# Designing a minibinder for a Lactobacillaceae phage-associated protein

The target is a phage-associated protein from Lactobacillaceae, or possibly one domain of it.

Target sequence: MAYQKNFTTTYTINGHEYTVTAPALFDSNTNELIPDKKLDDQAAEIARQQYRDEMGLLSPKDLKQYRAKVGLSQRNLAELTGLSPNTIALYEAGAFPTKANNRMLKSLIINDNVLQQYITNDKNNYSDELVSKVNSYLSKGNDIIESQKSSLSLWLYS

The starting design is a helical minibinder of 69 residues: MIKELKEKVKKIKKREKQDESELKKVYKILKEVAKDEDEEENLELIKEAFPLSANATIRYLEIYLKNKD

The predicted pose of the binder on its target:
Amino acid sequence: MAYQKNFTTTYTINGHEYTVTAPALFDSNTNELIPDKKLDDQAAEIARQQYRDEMGLLSPKDLKQYRAKVGLSQRNLAELTGLSPNTIALYEAGAFPTKANNRMLKSLIINDNVLQQYITNDKNNYSDELVSKVNSYLSKGNDIIESQKSSLSLWLYS
Amino acid sequence: MIKELKEKVKKIKKREKQDESELKKVYKILKEVAKDEDEEENLELIKEAFPLSANATIRYLEIYLKNKD
Repeated sequence: MAYQKNFTTTYTINGHEYTVTAPALFDSNTNELIPDKKLDDQAAEIARQQYRDEMGLLSPKDLKQYRAKVGLSQRNLAELTGLSPNTIALYEAGAFPTKANNRMLKSLIINDNVLQQYITNDKNNYSDELVSKVNSYLSKGNDIIESQKSSLSLWLYS
Repeated sequence: MIKELKEKVKKIKKREKQDESELKKVYKILKEVAKDEDEEENLELIKEAFPLSANATIRYLEIYLKNKD
């Protein structure tokens, strides 16, 4: 016999404290907190996201959204960045990126010129599949820029 | 041995109550047999999950063990 109630607790992540209020499971007879995998994981994830926000760390959502935007698998992103596929999978499962990897990944995600330079500078070191996917994505960005230039040119001459 | 560790993690995952010590034993074995810097770095990421969530720790161990097959 168990019931849910909001419970406030404090998590410590690398010396930083985060107070979380989230549903937790209680014993109906003793009114004591009891473990529940789903609820406990949800509460911990709130704390982890507070830590990511404070430290400027990429989230699983950030990485998944980037891969979807460019059209990359986890293996493609691993190849692109020189990280192992396991490292990418762990980050997307919620592991915190290292300081160095976080900075490198953020630079790549924020600025498509960085992505372009990776392909240009190391083309012979990347699979044809990866190069094709990245070039397809980057060509869509160039089409948008050229369309904007054409519209501005028409406006200036009118 | 990797097969046996996978089954142990799978059994731990099915339990209603998680004992962090069993997950730490699996982690310790994997740490002892880690063969390169990449595996060591992945195991450090897994270690960071222990104080927060048994479910997250199980999830990370499953990812790590999948690629050792």

The site on the target includes the helical residues K37, D41, R48, N86, T87, L90 and A93, along with the loop residues S84, G94, A95 and F96. All structures and binding outcomes here are computed predictions, not assay results.

Each mutant carries one substitution in the binder and is compared with the template, the best design so far.

## 1. Y to A at position 60

Binder Y60, in helix 4, packs against target L90, A93, G94 and A95, and hydrogen bonds to target R48 and the G94 and A95 backbone. What happens with alanine here?

Prediction: The calculation strongly disfavors the mutant and finds no reliable binding arrangement. A methyl group replaces neither the ring's packing nor the hydroxyl's hydrogen bonding, so an anchor is probably lost.

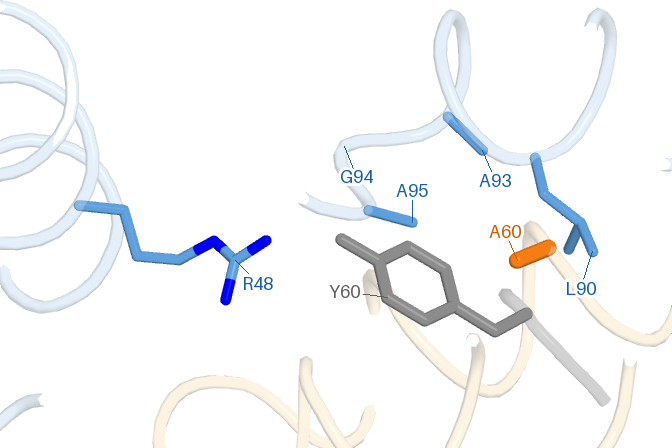
Y to A at position 60 near target R48, L90 and A93 to A95, with the old side chain gray, the new one orange and target residues blue. Each close-up shows one of several predicted models, with close polar atoms joined by dashes; the text counts only contacts that most of the models share.

## 2. E to W at position 48

Binder E48, in helix 3, only grazes target F96. How does tryptophan fare?

Prediction: It is heavily disfavored, even though W48 packs against target N14 and F96. The large ring may disturb how the helix sits, but the contacts alone do not explain the loss.

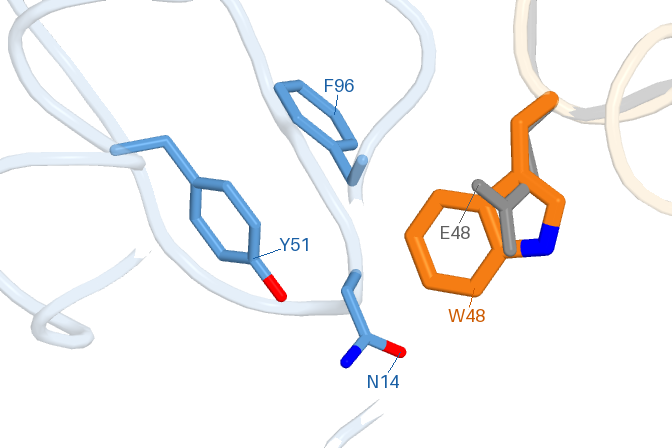
E to W at position 48, with target N14, Y51 and F96.

## 3. R to Y at position 59

Binder R59, in helix 4, forms a salt bridge with target D41, packs against target A93 and hydrogen bonds to its backbone. What does tyrosine do in its place?

Prediction: The calculation disfavors this substitution. Y59 has no lasting contact with the target. Either the missing arginine or the added ring could be responsible.

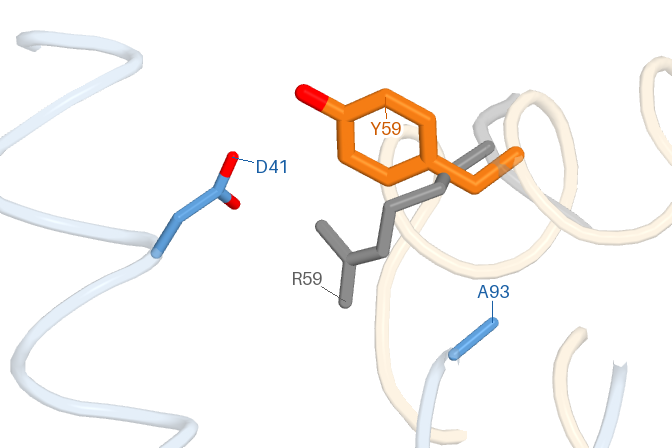
R to Y at position 59, with target D41 and A93.

## 4. N to T at position 42

Binder N42, in helix 3, hydrogen bonds to target T87 and rests against target L90. How does threonine, also small and polar, compare?

Prediction: Threonine is sharply disfavored, and the complex cannot be modelled with confidence. Its shorter, branched side chain probably cannot reproduce the reach and geometry of the amide.

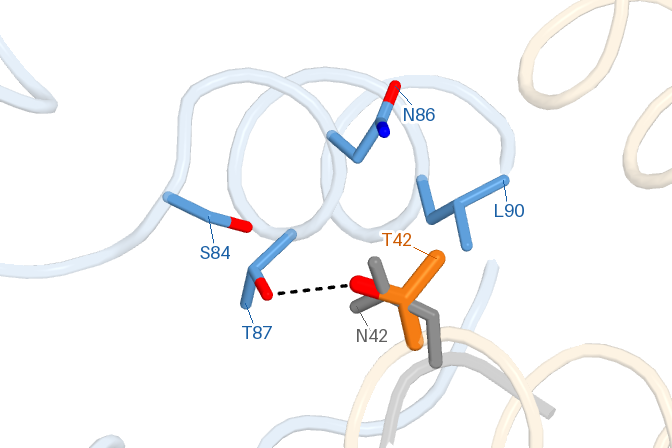
N to T at position 42, with target S84, N86, T87 and L90.

## 5. E to R at position 16

Binder E16 lies in a loop and brushes target K37. What follows from reversing its charge?

Prediction: The reversal is disfavored. R16 makes equally marginal contact with K37. A positive charge near the lysine may be unwelcome, though the contacts show no clear cause.

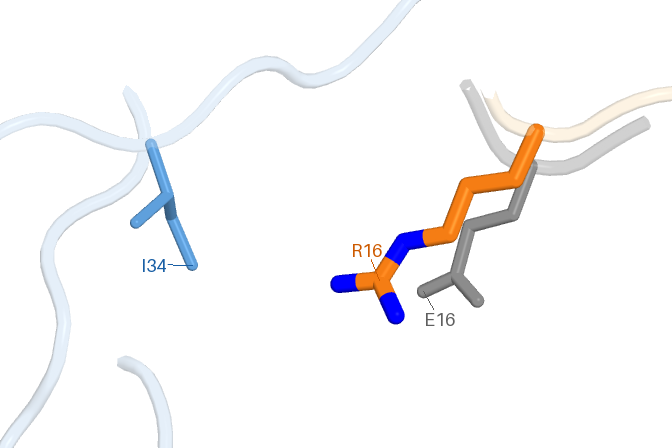
E to R at position 16, with target I34.

## 6. R to G at position 59

The template still has R59 against target D41 and A93. What if the side chain is removed altogether?

Prediction: The calculation is essentially indifferent, and the template stays. G59 holds no steady contact with the target, so the salt bridge appears dispensable. Tyrosine's penalty therefore more likely comes from its ring than from losing arginine.

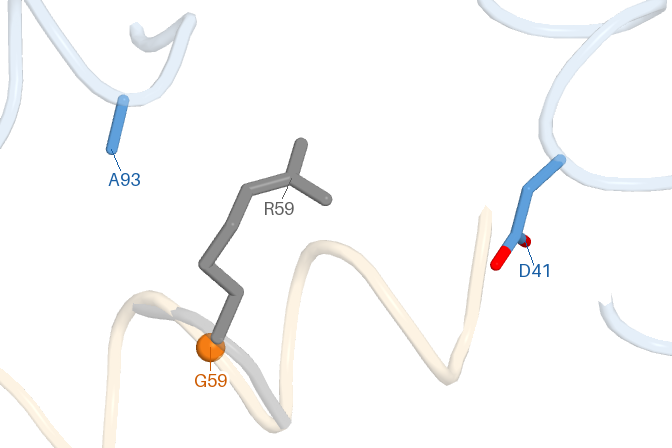
R to G at position 59, with target D41 and A93.

## 7. E to Q at position 48

Binder E48 lies just at the edge of target F96. What is the effect of exchanging its carboxylate for an amide?

Prediction: The calculation favors this mutant, which becomes the template. Q48 packs against target A95 and F96 and hydrogen bonds to the F96 backbone. Glutamine keeps glutamate's length, sheds its charge and can donate a hydrogen bond, which plausibly suits this loop without tryptophan's bulk.

Elsewhere, binder L45 gains packing with target T87 and binder I46 with target L90, while binder L52 leaves target I13.

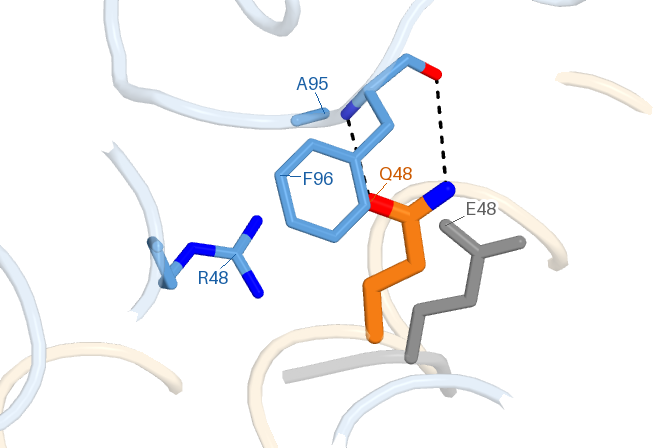
E to Q at position 48, with target R48, A95 and F96.

## 8. A to Y at position 54

Binder A54, in helix 4, has no persistent target contact. What does a tyrosine bring?

Prediction: The result is strongly disfavored. Y54 reaches target K37, but binder L45 loses target T87, binder Q48 loses target A95, and the hydrogen bond from binder N55 to target D41 disappears. The ring may shift the binder away from more useful contacts.

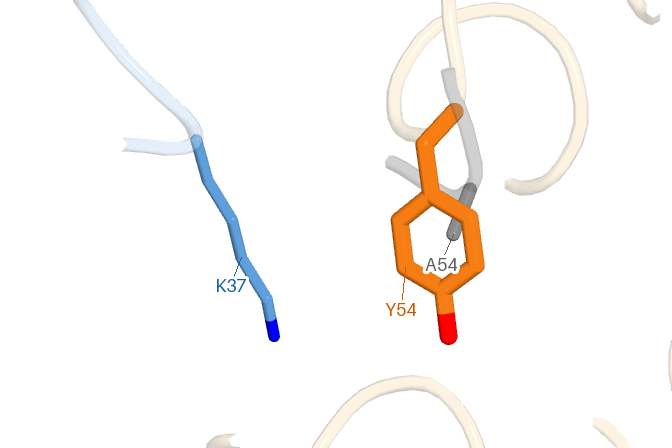
A to Y at position 54, with target K37.

## 9. D to F at position 38

Binder D38, in helix 3, sits against target S84. How is phenylalanine received?

Prediction: The calculation disfavors it by a wide margin and yields no dependable placement of the binder. A large nonpolar ring is probably a poor replacement for a small charged group beside this serine.

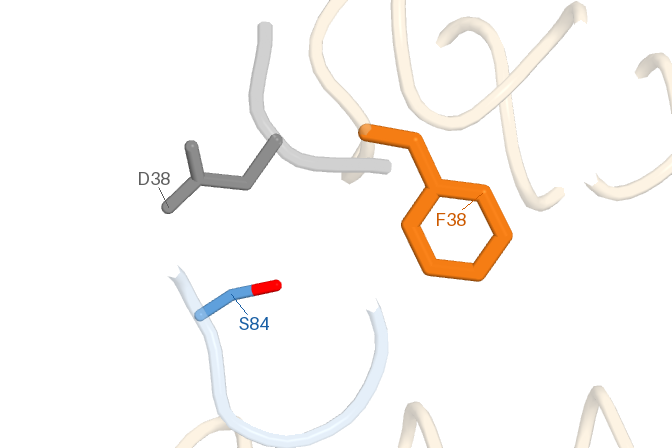
D to F at position 38 near target S84, with the mutant overlaid on the template's pose.

## 10. Q to D at position 48

Binder Q48 packs against target A95 and F96 and hydrogen bonds to the F96 backbone. How does aspartate compare?

Prediction: Aspartate is disfavored. D48 makes no steady target contact, and binder L45 and I46 lose their packing with target T87 and L90, respectively. Shorter and negatively charged, it apparently cannot engage the loop as glutamine does.

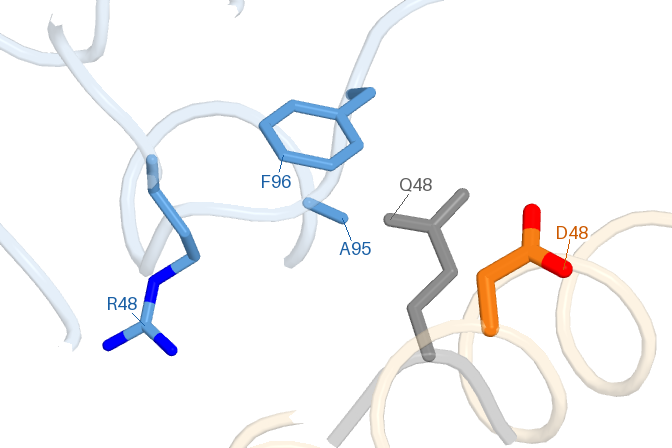
Q to D at position 48, with target R48, A95 and F96.

## 11. L to I at position 52

Binder L52, in helix 3, packs against target R48. What comes of moving the branch in its side chain?

Prediction: Isoleucine is favored, and the new template carries both Q48 and I52. I52 still packs against target R48. Binder N42 gains a hydrogen bond to target S84, while binder N55 and Y60 stop packing against target D41 and G94, respectively. The new shape may seat the helix better, though the contacts do not settle why.

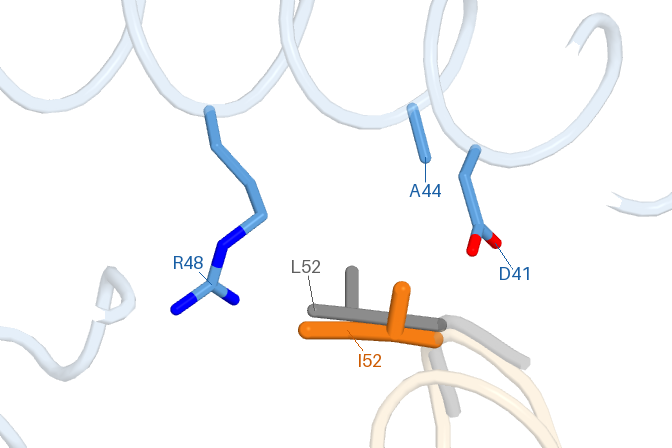
L to I at position 52, with target D41, A44 and R48.

## 12. N to S at position 67

Binder N67, in helix 4, hydrogen bonds to target N86. How does serine do in this role?

Prediction: The calculation disfavors the mutant, although S67 keeps a hydrogen bond to N86. Binder I46 loses target L90, binder Q48 loses target A95, and binder R59 pairs with target D41 but approaches the like-charged target R48. The shorter side chain may preserve its bond at the cost of shifting the binder.

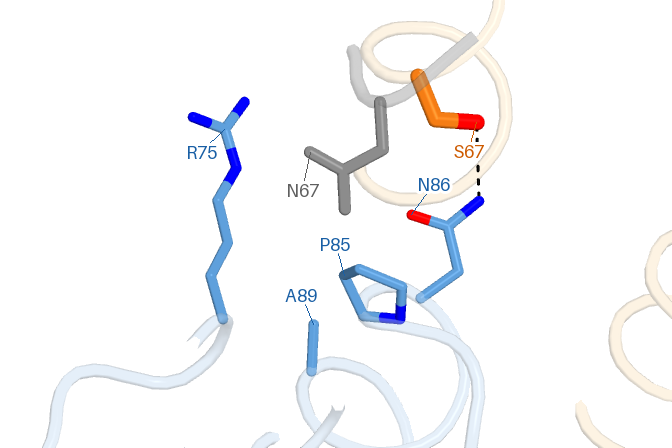
N to S at position 67, with target R75, P85, N86 and A89.

## 13. A to F at position 56

Binder A56, in helix 4, makes only glancing contact with target D41. What does a phenyl ring change?

Prediction: The mutant is neither favored nor disfavored to any real degree, so A56 stays. F56 packs against D41. There seems to be room for the ring, but a carboxylate offers it little hydrophobic reward.

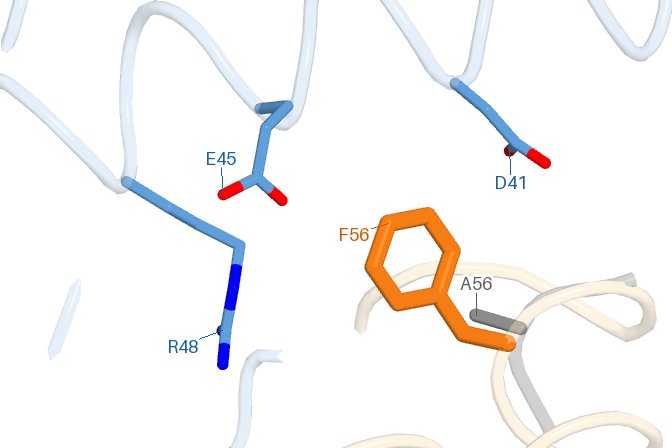
A to F at position 56, with target D41, E45 and R48.

## 14. Q to Y at position 18

In the current template, the binder's loop residue Q18 hydrogen bonds to target K37. What is the effect of tyrosine?

Prediction: This substitution is heavily disfavored. Y18 has no stable target contact, and K37 bonds instead to the backbone of binder K13 and R15. Binder E41 and N42 also lose hydrogen bonds to target N101 and S84, respectively. Glutamine may help position the binder as a whole.

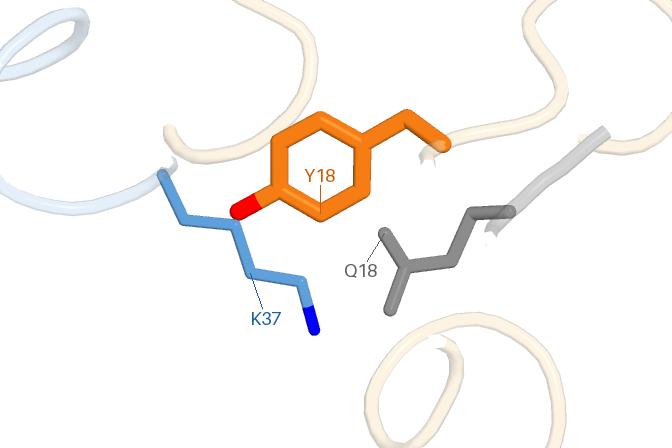
Q to Y at position 18, with target K37.

## 15. D to F at position 38, with I52 present

Binder D38 still packs against target S84. How does phenylalanine fare in this template?

Prediction: Again the calculation strongly disfavors it, with no trustworthy model of the complex. The repeat suggests a problem local to position 38, whether residue 52 is leucine or isoleucine.

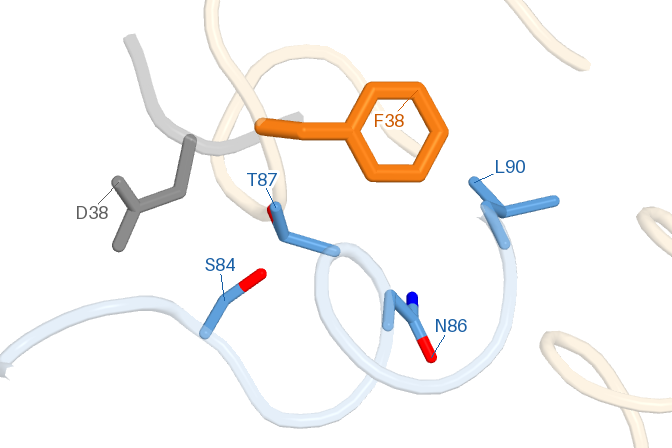
D to F at position 38 near target S84, N86, T87 and L90, with the mutant overlaid on the template's pose.

## 16. K to E at position 3

Binder K3, in helix 1, makes no regular contact with the target. Does its charge matter?

Prediction: The calculation shows no real preference, and K3 is retained. E3 also stays clear of the target, which likely explains the tolerance. A salt bridge between binder R59 and target D41 appears without evident benefit.

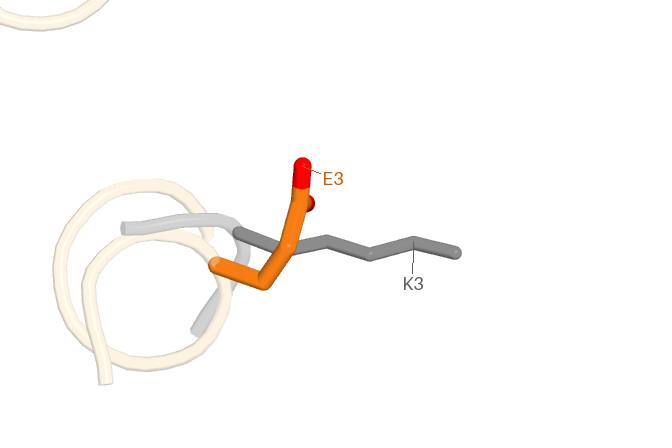
K to E at position 3, with no target residue near enough to show.

## 17. R to Q at position 15

The binder's loop residue R15 has no steady target contact in this template. What happens with glutamine?

Prediction: Glutamine is disfavored by a large margin. Its backbone hydrogen bonds to target K37, but binder Q18 loses its bond to that lysine, and binder L45 and I46 lose target T87 and L90, respectively. R15 may act indirectly, by shaping the loop.

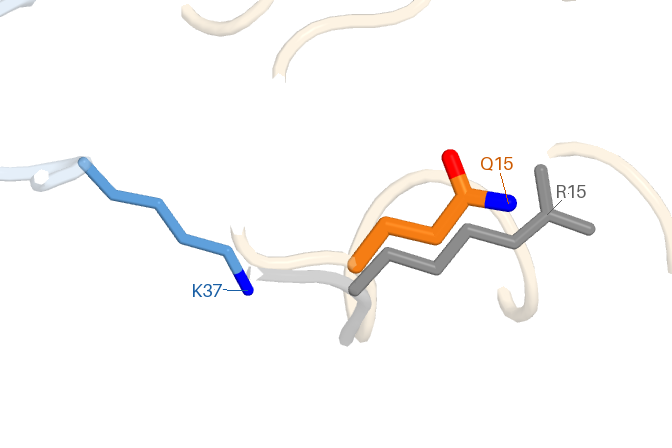
R to Q at position 15 near target K37, with the template binder overlaid on the mutant's pose.

## 18. I to S at position 52

Binder I52 packs against target R48. How does a small polar residue compare?

Prediction: The calculation strongly disfavors serine. S52 hydrogen bonds to target R48, but binder D38 and N42 lose their contacts with target S84, and binder Q18 loses its bond to target K37. Nonpolar packing against the arginine seems to hold the helix better than a hydrogen bond does.

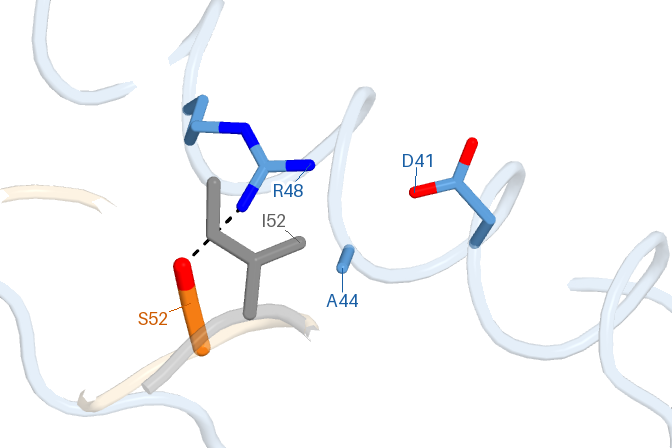
I to S at position 52, with target D41, A44 and R48.

## The resulting design

The best design carries E to Q at position 48 and L to I at position 52. The calculation favors it greatly over the start and models its interface confidently.

Final sequence: MIKELKEKVKKIKKREKQDESELKKVYKILKEVAKDEDEEENLELIKQAFPISANATIRYLEIYLKNKD

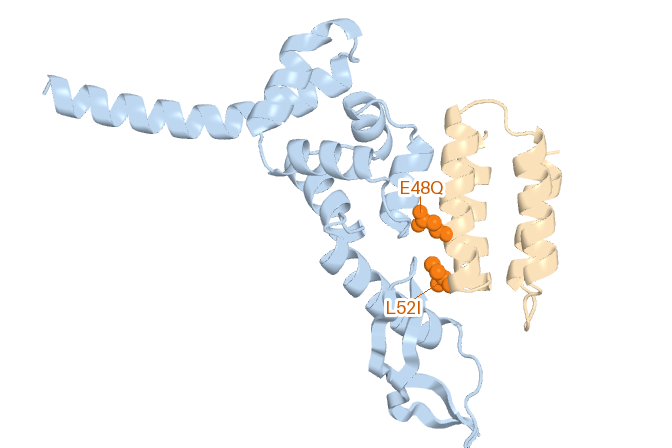
The final complex, with the target pale blue, the binder pale orange and the side chains that differ from the start as orange spheres.

## What this target wants from a binder

The predictions favor an interface carried by binder helices 3 and 4. At its center, binder Y60 lies against target L90, A93 and A95 and hydrogen bonds to the A95 backbone. The nonpolar binder residues L45, I46 and I63 also surround target L90, although none is tested by substitution.

Around this center, the predictions favor neutral amides: binder N42 for target S84 and T87, Q48 for the target's F96 backbone, N67 for target N86 and Q18 for target K37. They also favor binder I52 against target R48, the small D38 beside target S84, and keeping E16 and R15 in the binder's loop. The salt bridge from binder position 59 appears optional, and positions 3 and 56 tolerate the substitutions tried.

The calculation argues against aromatic rings at binder positions 18, 38, 48, 54 and 59, negative charge at 48, and shorter side chains at 42, 52, 60 and 67. A new contact is not enough to improve predicted binding, especially when it costs the contacts of helix 3 with target S84, T87 and L90.